Mutating a helical minibinder against a MarR family regulator

The starting design is a 76-residue minibinder that lays two helices against a mostly helical surface of its target, a DNA-binding MarR family transcriptional regulator from Actinomycetes. Every structure and binding outcome here is computed, and none has been measured.

Target sequence: MSTELSAGELAAYFALRRAGDRLQRAVTGHLRDLGLTEVQFSVLAQLGESPDGIGMSDLAHRLVVTKSGLTYQAGQLESRGLVNRTADLDDDRAVRLRLTADGAELLARALPAHIALVRELFIDRMTPTQLAVLREALTHVAAD

Starting design: MMSKEERIEKLEELYEAIEEKMDQIDEVAEELLKEVAKSPDPLVSAKLFSLFRKSDKLFAMLQMIDEMIERVRAEQ

A model of the two together, with the target as the first chain:
Amino acid sequence: MSTELSAGELAAYFALRRAGDRLQRAVTGHLRDLGLTEVQFSVLAQLGESPDGIGMSDLAHRLVVTKSGLTYQAGQLESRGLVNRTADLDDDRAVRLRLTADGAELLARALPAHIALVRELFIDRMTPTQLAVLREALTHVAAD
Amino acid sequence: MMSKEERIEKLEELYEAIEEKMDQIDEVAEELLKEVAKSPDPLVSAKLFSLFRKSDKLFAMLQMIDEMIERVRAEQ
């Protein structure tokens, strides 16, 4: 019918963009104060959930980044003593990435502040019912 | 040492200037979002799309500046 979006449809579209942009900017700023990029934080967070470490190809897939981009970021983190690169136990030619004690300590400081931002700017702005409906709706939007 | 530190200071100043521009864009966008919520207007919507595109570019520039600062700090 019409190729134009209704007022309600436009409002929803721009609200989603605005909320996402605001959250992303706040997270980036918070991480910057800790000397971390968003990708670097994501690497640390993934490794925090995997005490045995994660293979570089697997980690790049999980983070939806190129392997070359991840290799660069891993190098930056390793030079800071936050991660170690080691040979994979199941494949000597594969590289595995693990948190160091310093990396785990930095993650332990960064994660609560990150959660607090997500709560302040997103989660706590809704009732539990609104959040549940939003989660359901966004599953449809994010699906291929 | 001083040259390295001065270069970082200039990059930080640029970062802040871009943040100020993004804040100005956010203010304009907030006003236009109120208008869209009341009634659709193709010109207002086009302006909002343009503002979001500009903000995306500025945010990418912030990320580039941080990368540049990182490189300067790593110099001998």

Binder helix 1 offers acidic side chains to target R18, R25 and R32. Binder L33, L48, F49 and F52 gather around target F14, while helix 2 continues past target Q24 and T28 toward Q76. Mutations are always in the binder, and each design is compared with the running best, initially this one.

What happens when F52H, F59I, D66E and E70K alter helix 2? F52 rests on target F14 and R17, F59 on Q24, R25 and T28, and E70 on Q76, while D66 pairs with R32. Computed binding goes down sharply, and no reliable bound arrangement emerges. Losing two phenylalanines may remove too much packing surface, but the four mutations cannot be separated.

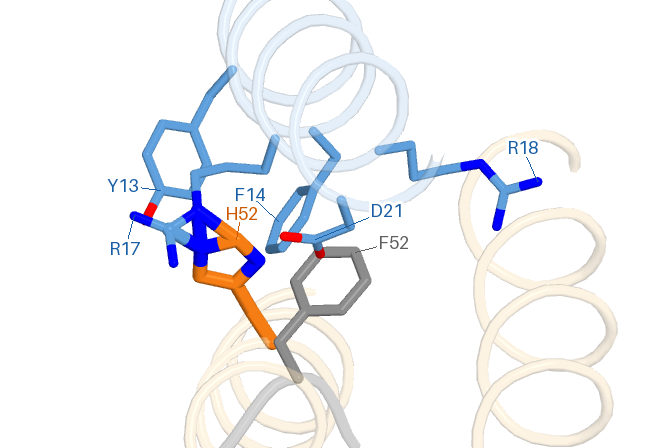
F52H beside target F14 and R17, with the old side chain gray, the new one orange and target residues blue. These views use one predicted model apiece and draw its polar contacts as dashes; some don't hold up in repeat predictions, and the text doesn't count them.

How does a design with E19D, P40A, D66S and R73Y fare? E19 has a backbone hydrogen bond with target R25, loop residue P40 lies on A7, D66 pairs with R32, and R73 has no lasting partner. The set is predicted to improve binding and becomes the running best. D19 adds a salt bridge to target R25 and Y73 settles against G35 and R80, while A40 and S66 make only light contact. Binder Y15, I69 and E70 also gain contacts, so the benefit may come from a better fit across the site.

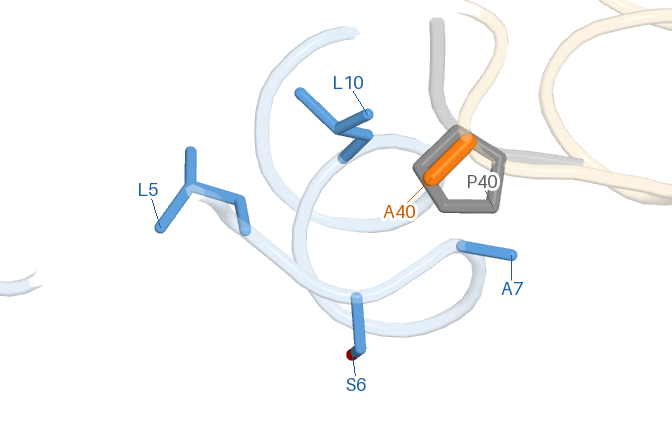
P40A near target L5, S6, A7 and L10.

What about E12S with A29Q? E12 forms a salt bridge with target R32 but sits near the negative D33, and binder A29 makes no steady contact. This design comes out ahead in the prediction and is carried forward. S12 hydrogen-bonds to target R32, Q29 grazes R18, and binder D26 shifts its salt bridge from R25 to R18. Serine plausibly keeps a polar link while relieving repulsion from target D33.

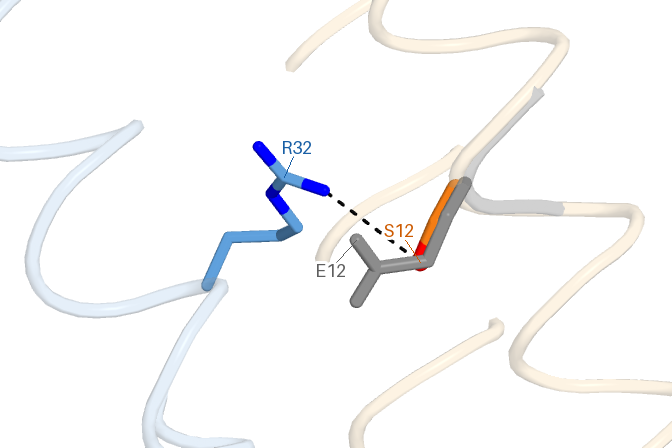
E12S next to target R32.

What do F52R and F59N do? F52 covers target F14, R17 and R18, and F59 lies across Q24, R25 and T28. The pair is disfavored by the calculation. R52 forms a salt bridge with target D21 but crowds the like-charged R17, and N59 hydrogen-bonds to D21. Binder V36 and S45 also leave target F14. The new polar bonds apparently do not repay the lost aromatic packing.

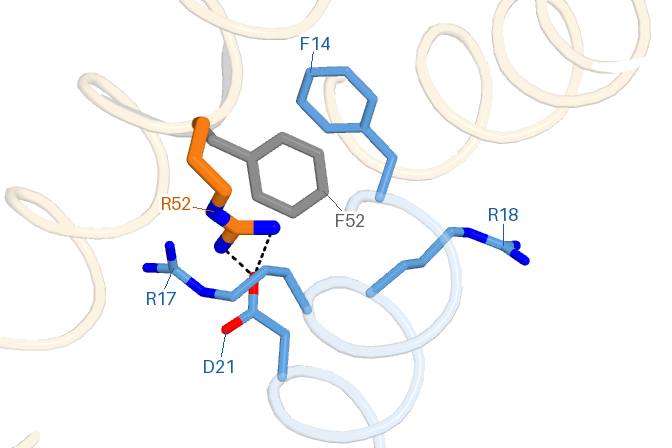
F52R among target F14, R17, R18 and D21.

How do K47Q and I69V compare with the running best? K47 has no regular target partner, and I69 leans on target R32. Together they are predicted to diminish binding. Q47 stays unengaged and V69 still meets R32, so the contacts offer no clear explanation.

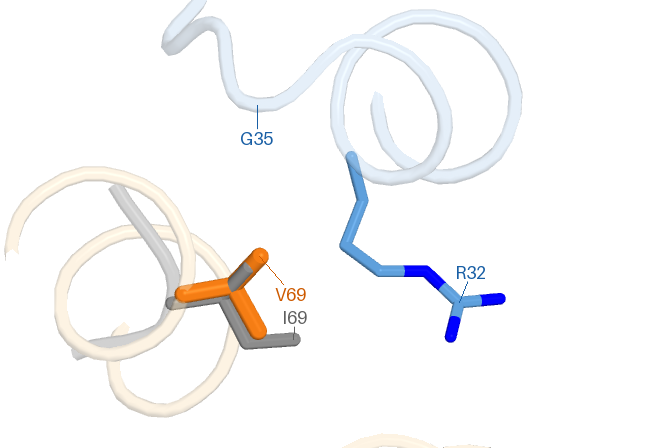
I69V near target R32 and G35.

What follows from D26S, S39F, D56T and Y73Q? D26 pairs with target R18, S39 grazes A7, D56 pairs with R17 close to the acidic D21, and Y73 rests on G35 and R80. The design comes out far behind in the prediction. S26 hydrogen-bonds to target R18, F39 and T56 make only faint contact, and Q73 loses its hold. Giving up salt bridges and the tyrosine's packing together is a likely cause.

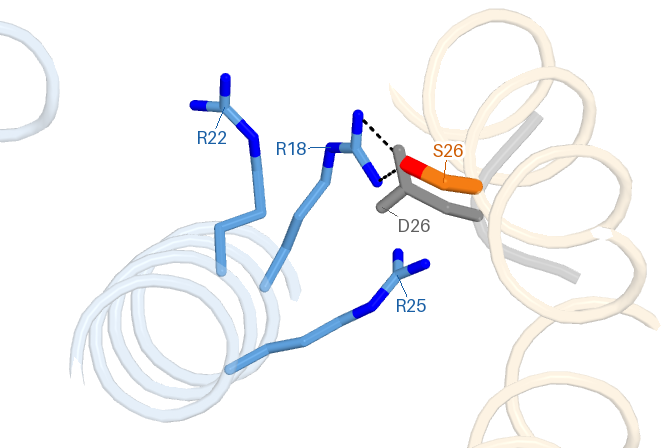
D26S facing target R18, R22 and R25.

What is the effect of F49L and E70D? F49 touches target Y13 and F14. E70 lies against target G35 and T37 and hydrogen-bonds to Q40 and Q76. Computed binding goes down steeply. L49 reaches only target F14, D70 has no steady partner, and binder Y15, I69 and Y73 lose contacts too. Aspartate may be too short to satisfy its charge here, although the missing ring at 49 could matter as much.

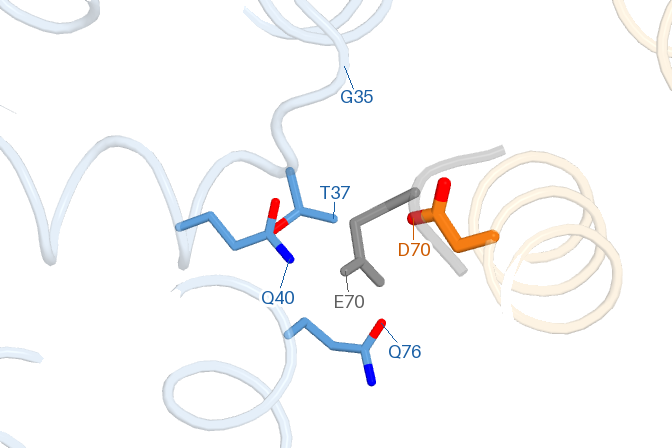
E70D near target G35, T37, Q40 and Q76.

And if two acids change length, as in E16D and D26E? E16 forms a salt bridge with target R32, and D26 with R18. Predicted binding is about the same, and the running best stays. D16 keeps its partner, while E26 pairs with target R22 and R25. With so many arginines nearby, either length seems able to find a positive charge.

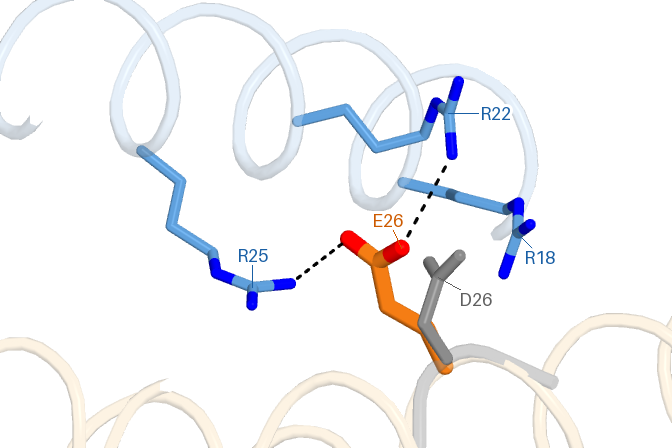
D26E beside target R18, R22 and R25.

Where do S39I, D56E, F59S and Y73V lead? S39 brushes target A7, D56 pairs with R17, F59 covers Q24, R25 and T28, and Y73 meets G35 and R80. They are predicted to impair binding severely, and the binder cannot be placed with confidence. The simultaneous loss of two aromatic contacts is a plausible reason.

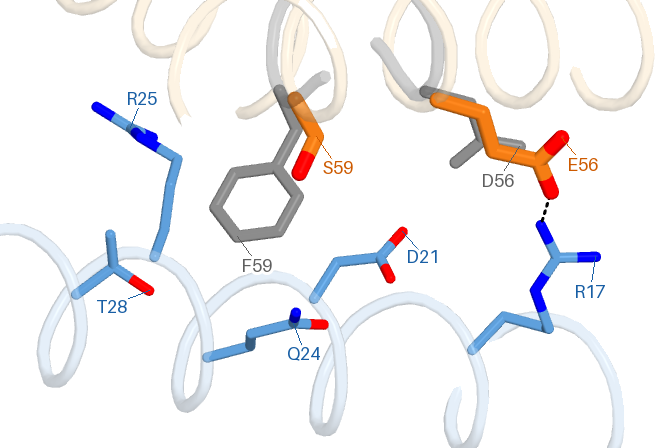
F59S and D56E near target R17, D21, Q24, R25 and T28.

How does the interface respond to M22A and Y73E? Binder M22 lies along target R25, and Y73 against G35 and R80. The calculation strongly disfavors this design. A22 still touches target R25 and E73 touches R80, without a salt bridge, but both E73 and binder E70 are off G35. Glycine has no side chain and leaves its backbone exposed, a surface that a flat ring probably covers better than an acid does.

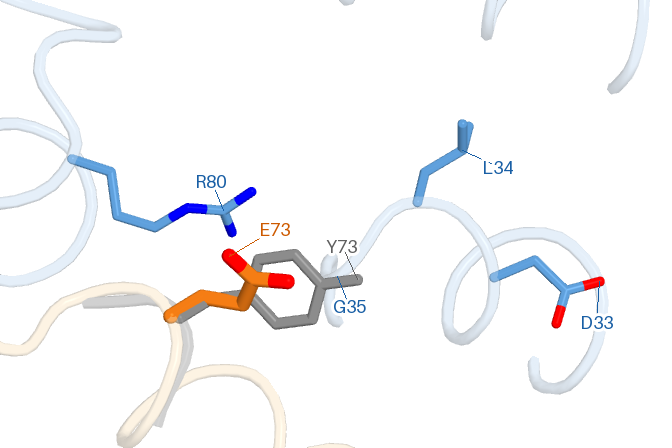
Y73E near target L34, G35 and R80.

What comes of E16Q and R71L? E16 pairs with target R32, while R71 only skims Y72 and Q76. Computed binding goes down. Q16 has no lasting contact, L71 remains marginal, and binder E70 lets go of target Q76. Either the neutralized salt bridge or the loosening near Q76 could be responsible.

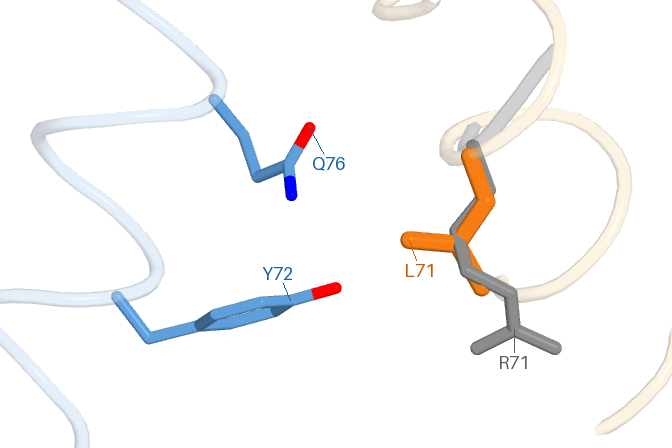
R71L beside target Y72 and Q76.

What if D56E is combined with F59N? D56 pairs with target R17 near D21, and F59 spans Q24, R25 and T28. The pair is predicted to diminish binding greatly. E56 keeps the salt bridge, but N59 hardly reaches target Q24, and binder V36 and S45 again leave F14. Both designs carrying F59N show that distant loss, suggesting that the ring helps seat the whole binder.

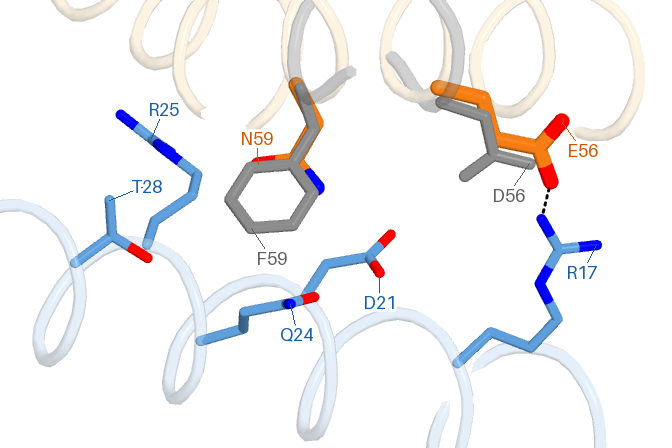
F59N and D56E near target R17, D21, Q24, R25 and T28.

How do L33I and E70A fare? Binder L33 sits on target F14 and R18, while E70 contacts G35 and T37 and hydrogen-bonds to Q40 and Q76. This design is predicted to boost binding and becomes the running best. I33 keeps the same partners, and A70 only brushes its neighbors. Binder Y15 gains target T28 and E67 gains T37, though V36 loses A11 and F14. Glutamate's hydrogen bonds may not have repaid the cost of partly burying its charge, or isoleucine may simply fit better.

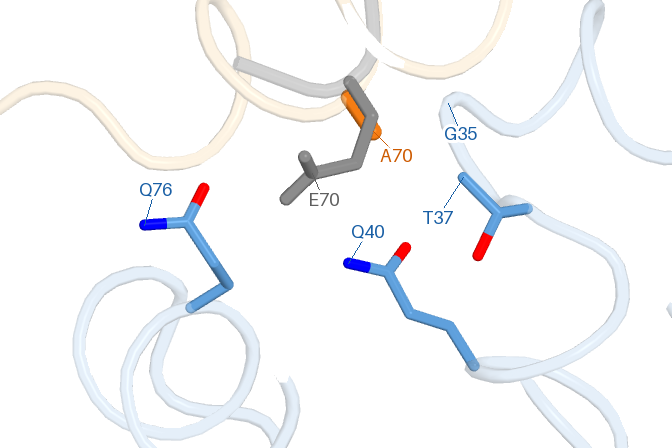
E70A near target G35, T37, Q40 and Q76.

What changes with Y15F and R71D? Y15 rests on target T28, G29 and R32 and hydrogen-bonds to the G29 backbone, while R71 skims Y72 and Q76. Computed binding holds roughly level, so neither is kept. F15 preserves the packing, and D71 hydrogen-bonds to target Y72 and Q76. The tyrosine hydroxyl may be dispensable, or the new bonds may offset its loss.

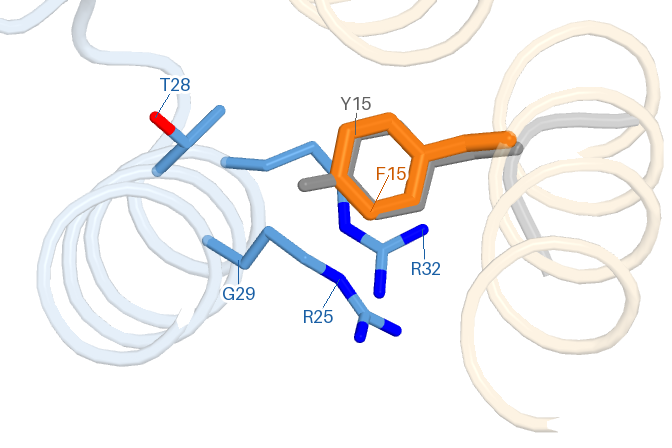
Y15F against target T28, G29 and R32.

What about M22L and E67Q? M22 touches target R25, and E67 touches T37. The prediction is essentially unchanged, and the running best stands. L22 and Q67 keep the same contacts, as might be expected of similarly sized replacements where no salt bridge is at stake.

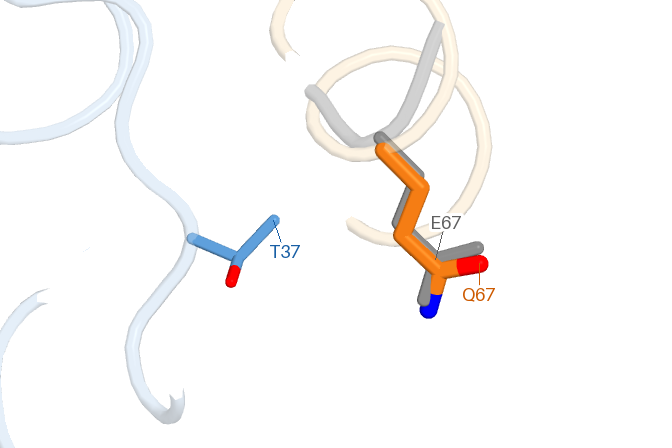
E67Q next to target T37.

What do D19E, I33E, A70D and Y73R do together? D19 pairs with target R25, I33 sits on F14 and R18, A70 lightly meets the patch around T37, and Y73 covers G35 and R80. They come out far behind in the prediction. E19 loses the salt bridge, D70 and R73 find no steady partners, and binder Y15 slips off target T28 and G29. E33 stays against target F14, where a charge is probably costly, though any of these changes could contribute.

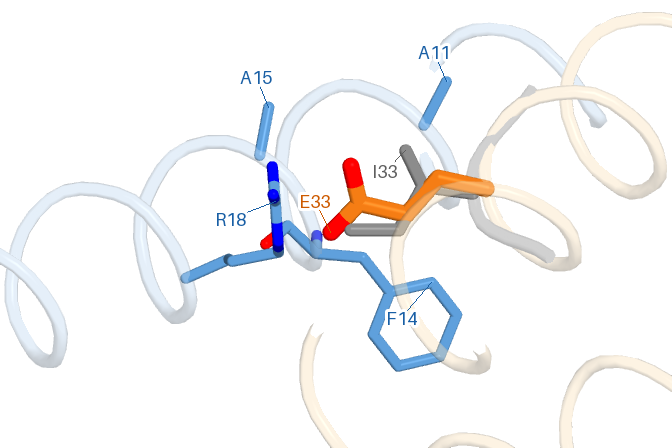
I33E near target A11, F14, A15 and R18.

How does Y15F do alongside E30L? Y15 lies on target T28, G29 and R32, with its hydrogen bond to G29, and E30 both leans on R18 and pairs with its charge. Computed binding scarcely moves, and the design is not carried forward. F15 and L30 keep the packing without the polar bonds. Arginine's long hydrocarbon stem may explain why leucine is tolerated beside it.

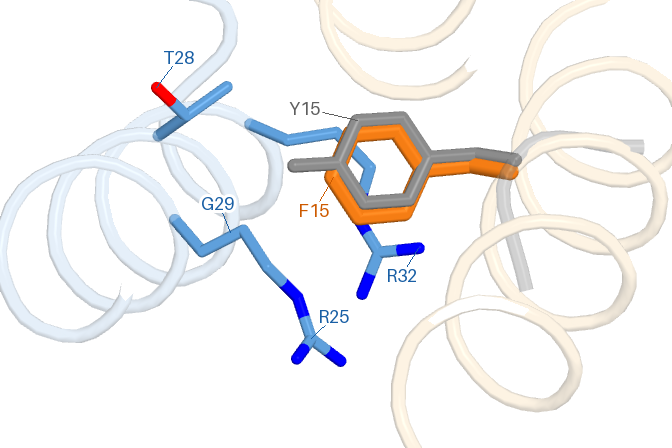
Y15F beside target R25, T28, G29 and R32.

What results from I33F, V36R, I69T and Y73W? I33 contacts target F14 and R18, V36 contacts L10, I69 contacts R32, and Y73 contacts G35 and R80. The set is predicted to impair binding. R36 hydrogen-bonds to the backbone of target A7 and W73 keeps the tyrosine's partners, but F33 loses R18 and T69 only grazes R32. Binder Y15, A40 and E67 also shed contacts, so the bulkier side chains may be shifting the fit.

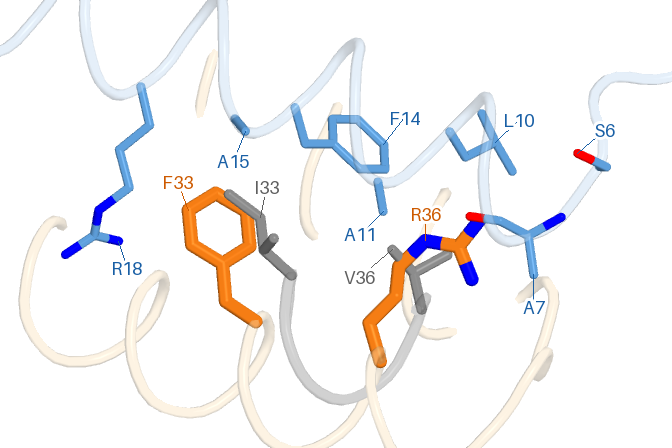
V36R and I33F near target A7, L10, F14 and R18.

The best design overall is the one reached with L33I and E70A, and it also carries E12S, E19D, A29Q, P40A, D66S and R73Y. Its predicted binding is far better than that of the start, and its interface is modelled with confidence.

Final design: MMSKEERIEKLSELYEAIDEKMDQIDEVQEELIKEVAKSADPLVSAKLFSLFRKSDKLFAMLQMISEMIARVYAEQ

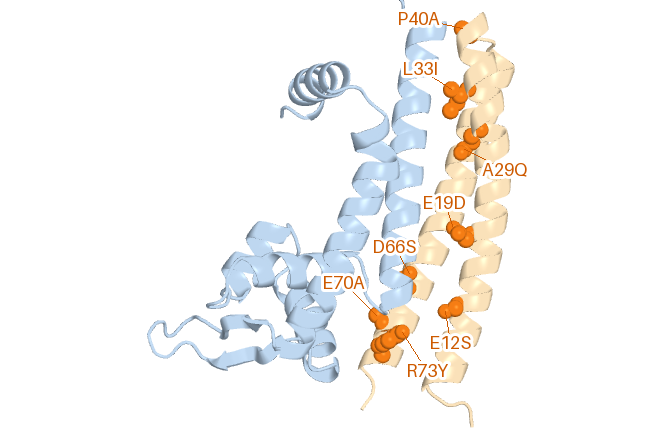
The final complex, with the target pale blue, the binder pale orange and side chains that differ from the start as orange spheres.

Because the mutations came in groups, the lessons rest on patterns. The predictions favor a nonpolar cluster around target F14, built from binder I33, L48, F49 and F52, with phenylalanine at 59 across target Q24, R25 and T28. They also favor a ring at 15, tyrosine at 73 over target G35 and R80, and isoleucine at 69 against R32. Acids at binder 16, 19, 23, 26 and 56 suit the target's row of arginines, while small neutral residues suit 12 and 70. Binder positions 22, 30 and 67 appear more forgiving. The calculations argue against replacing the rings at 52, 59 and 73 with smaller or charged side chains, and against placing a charge at 33 or an aspartate at 70.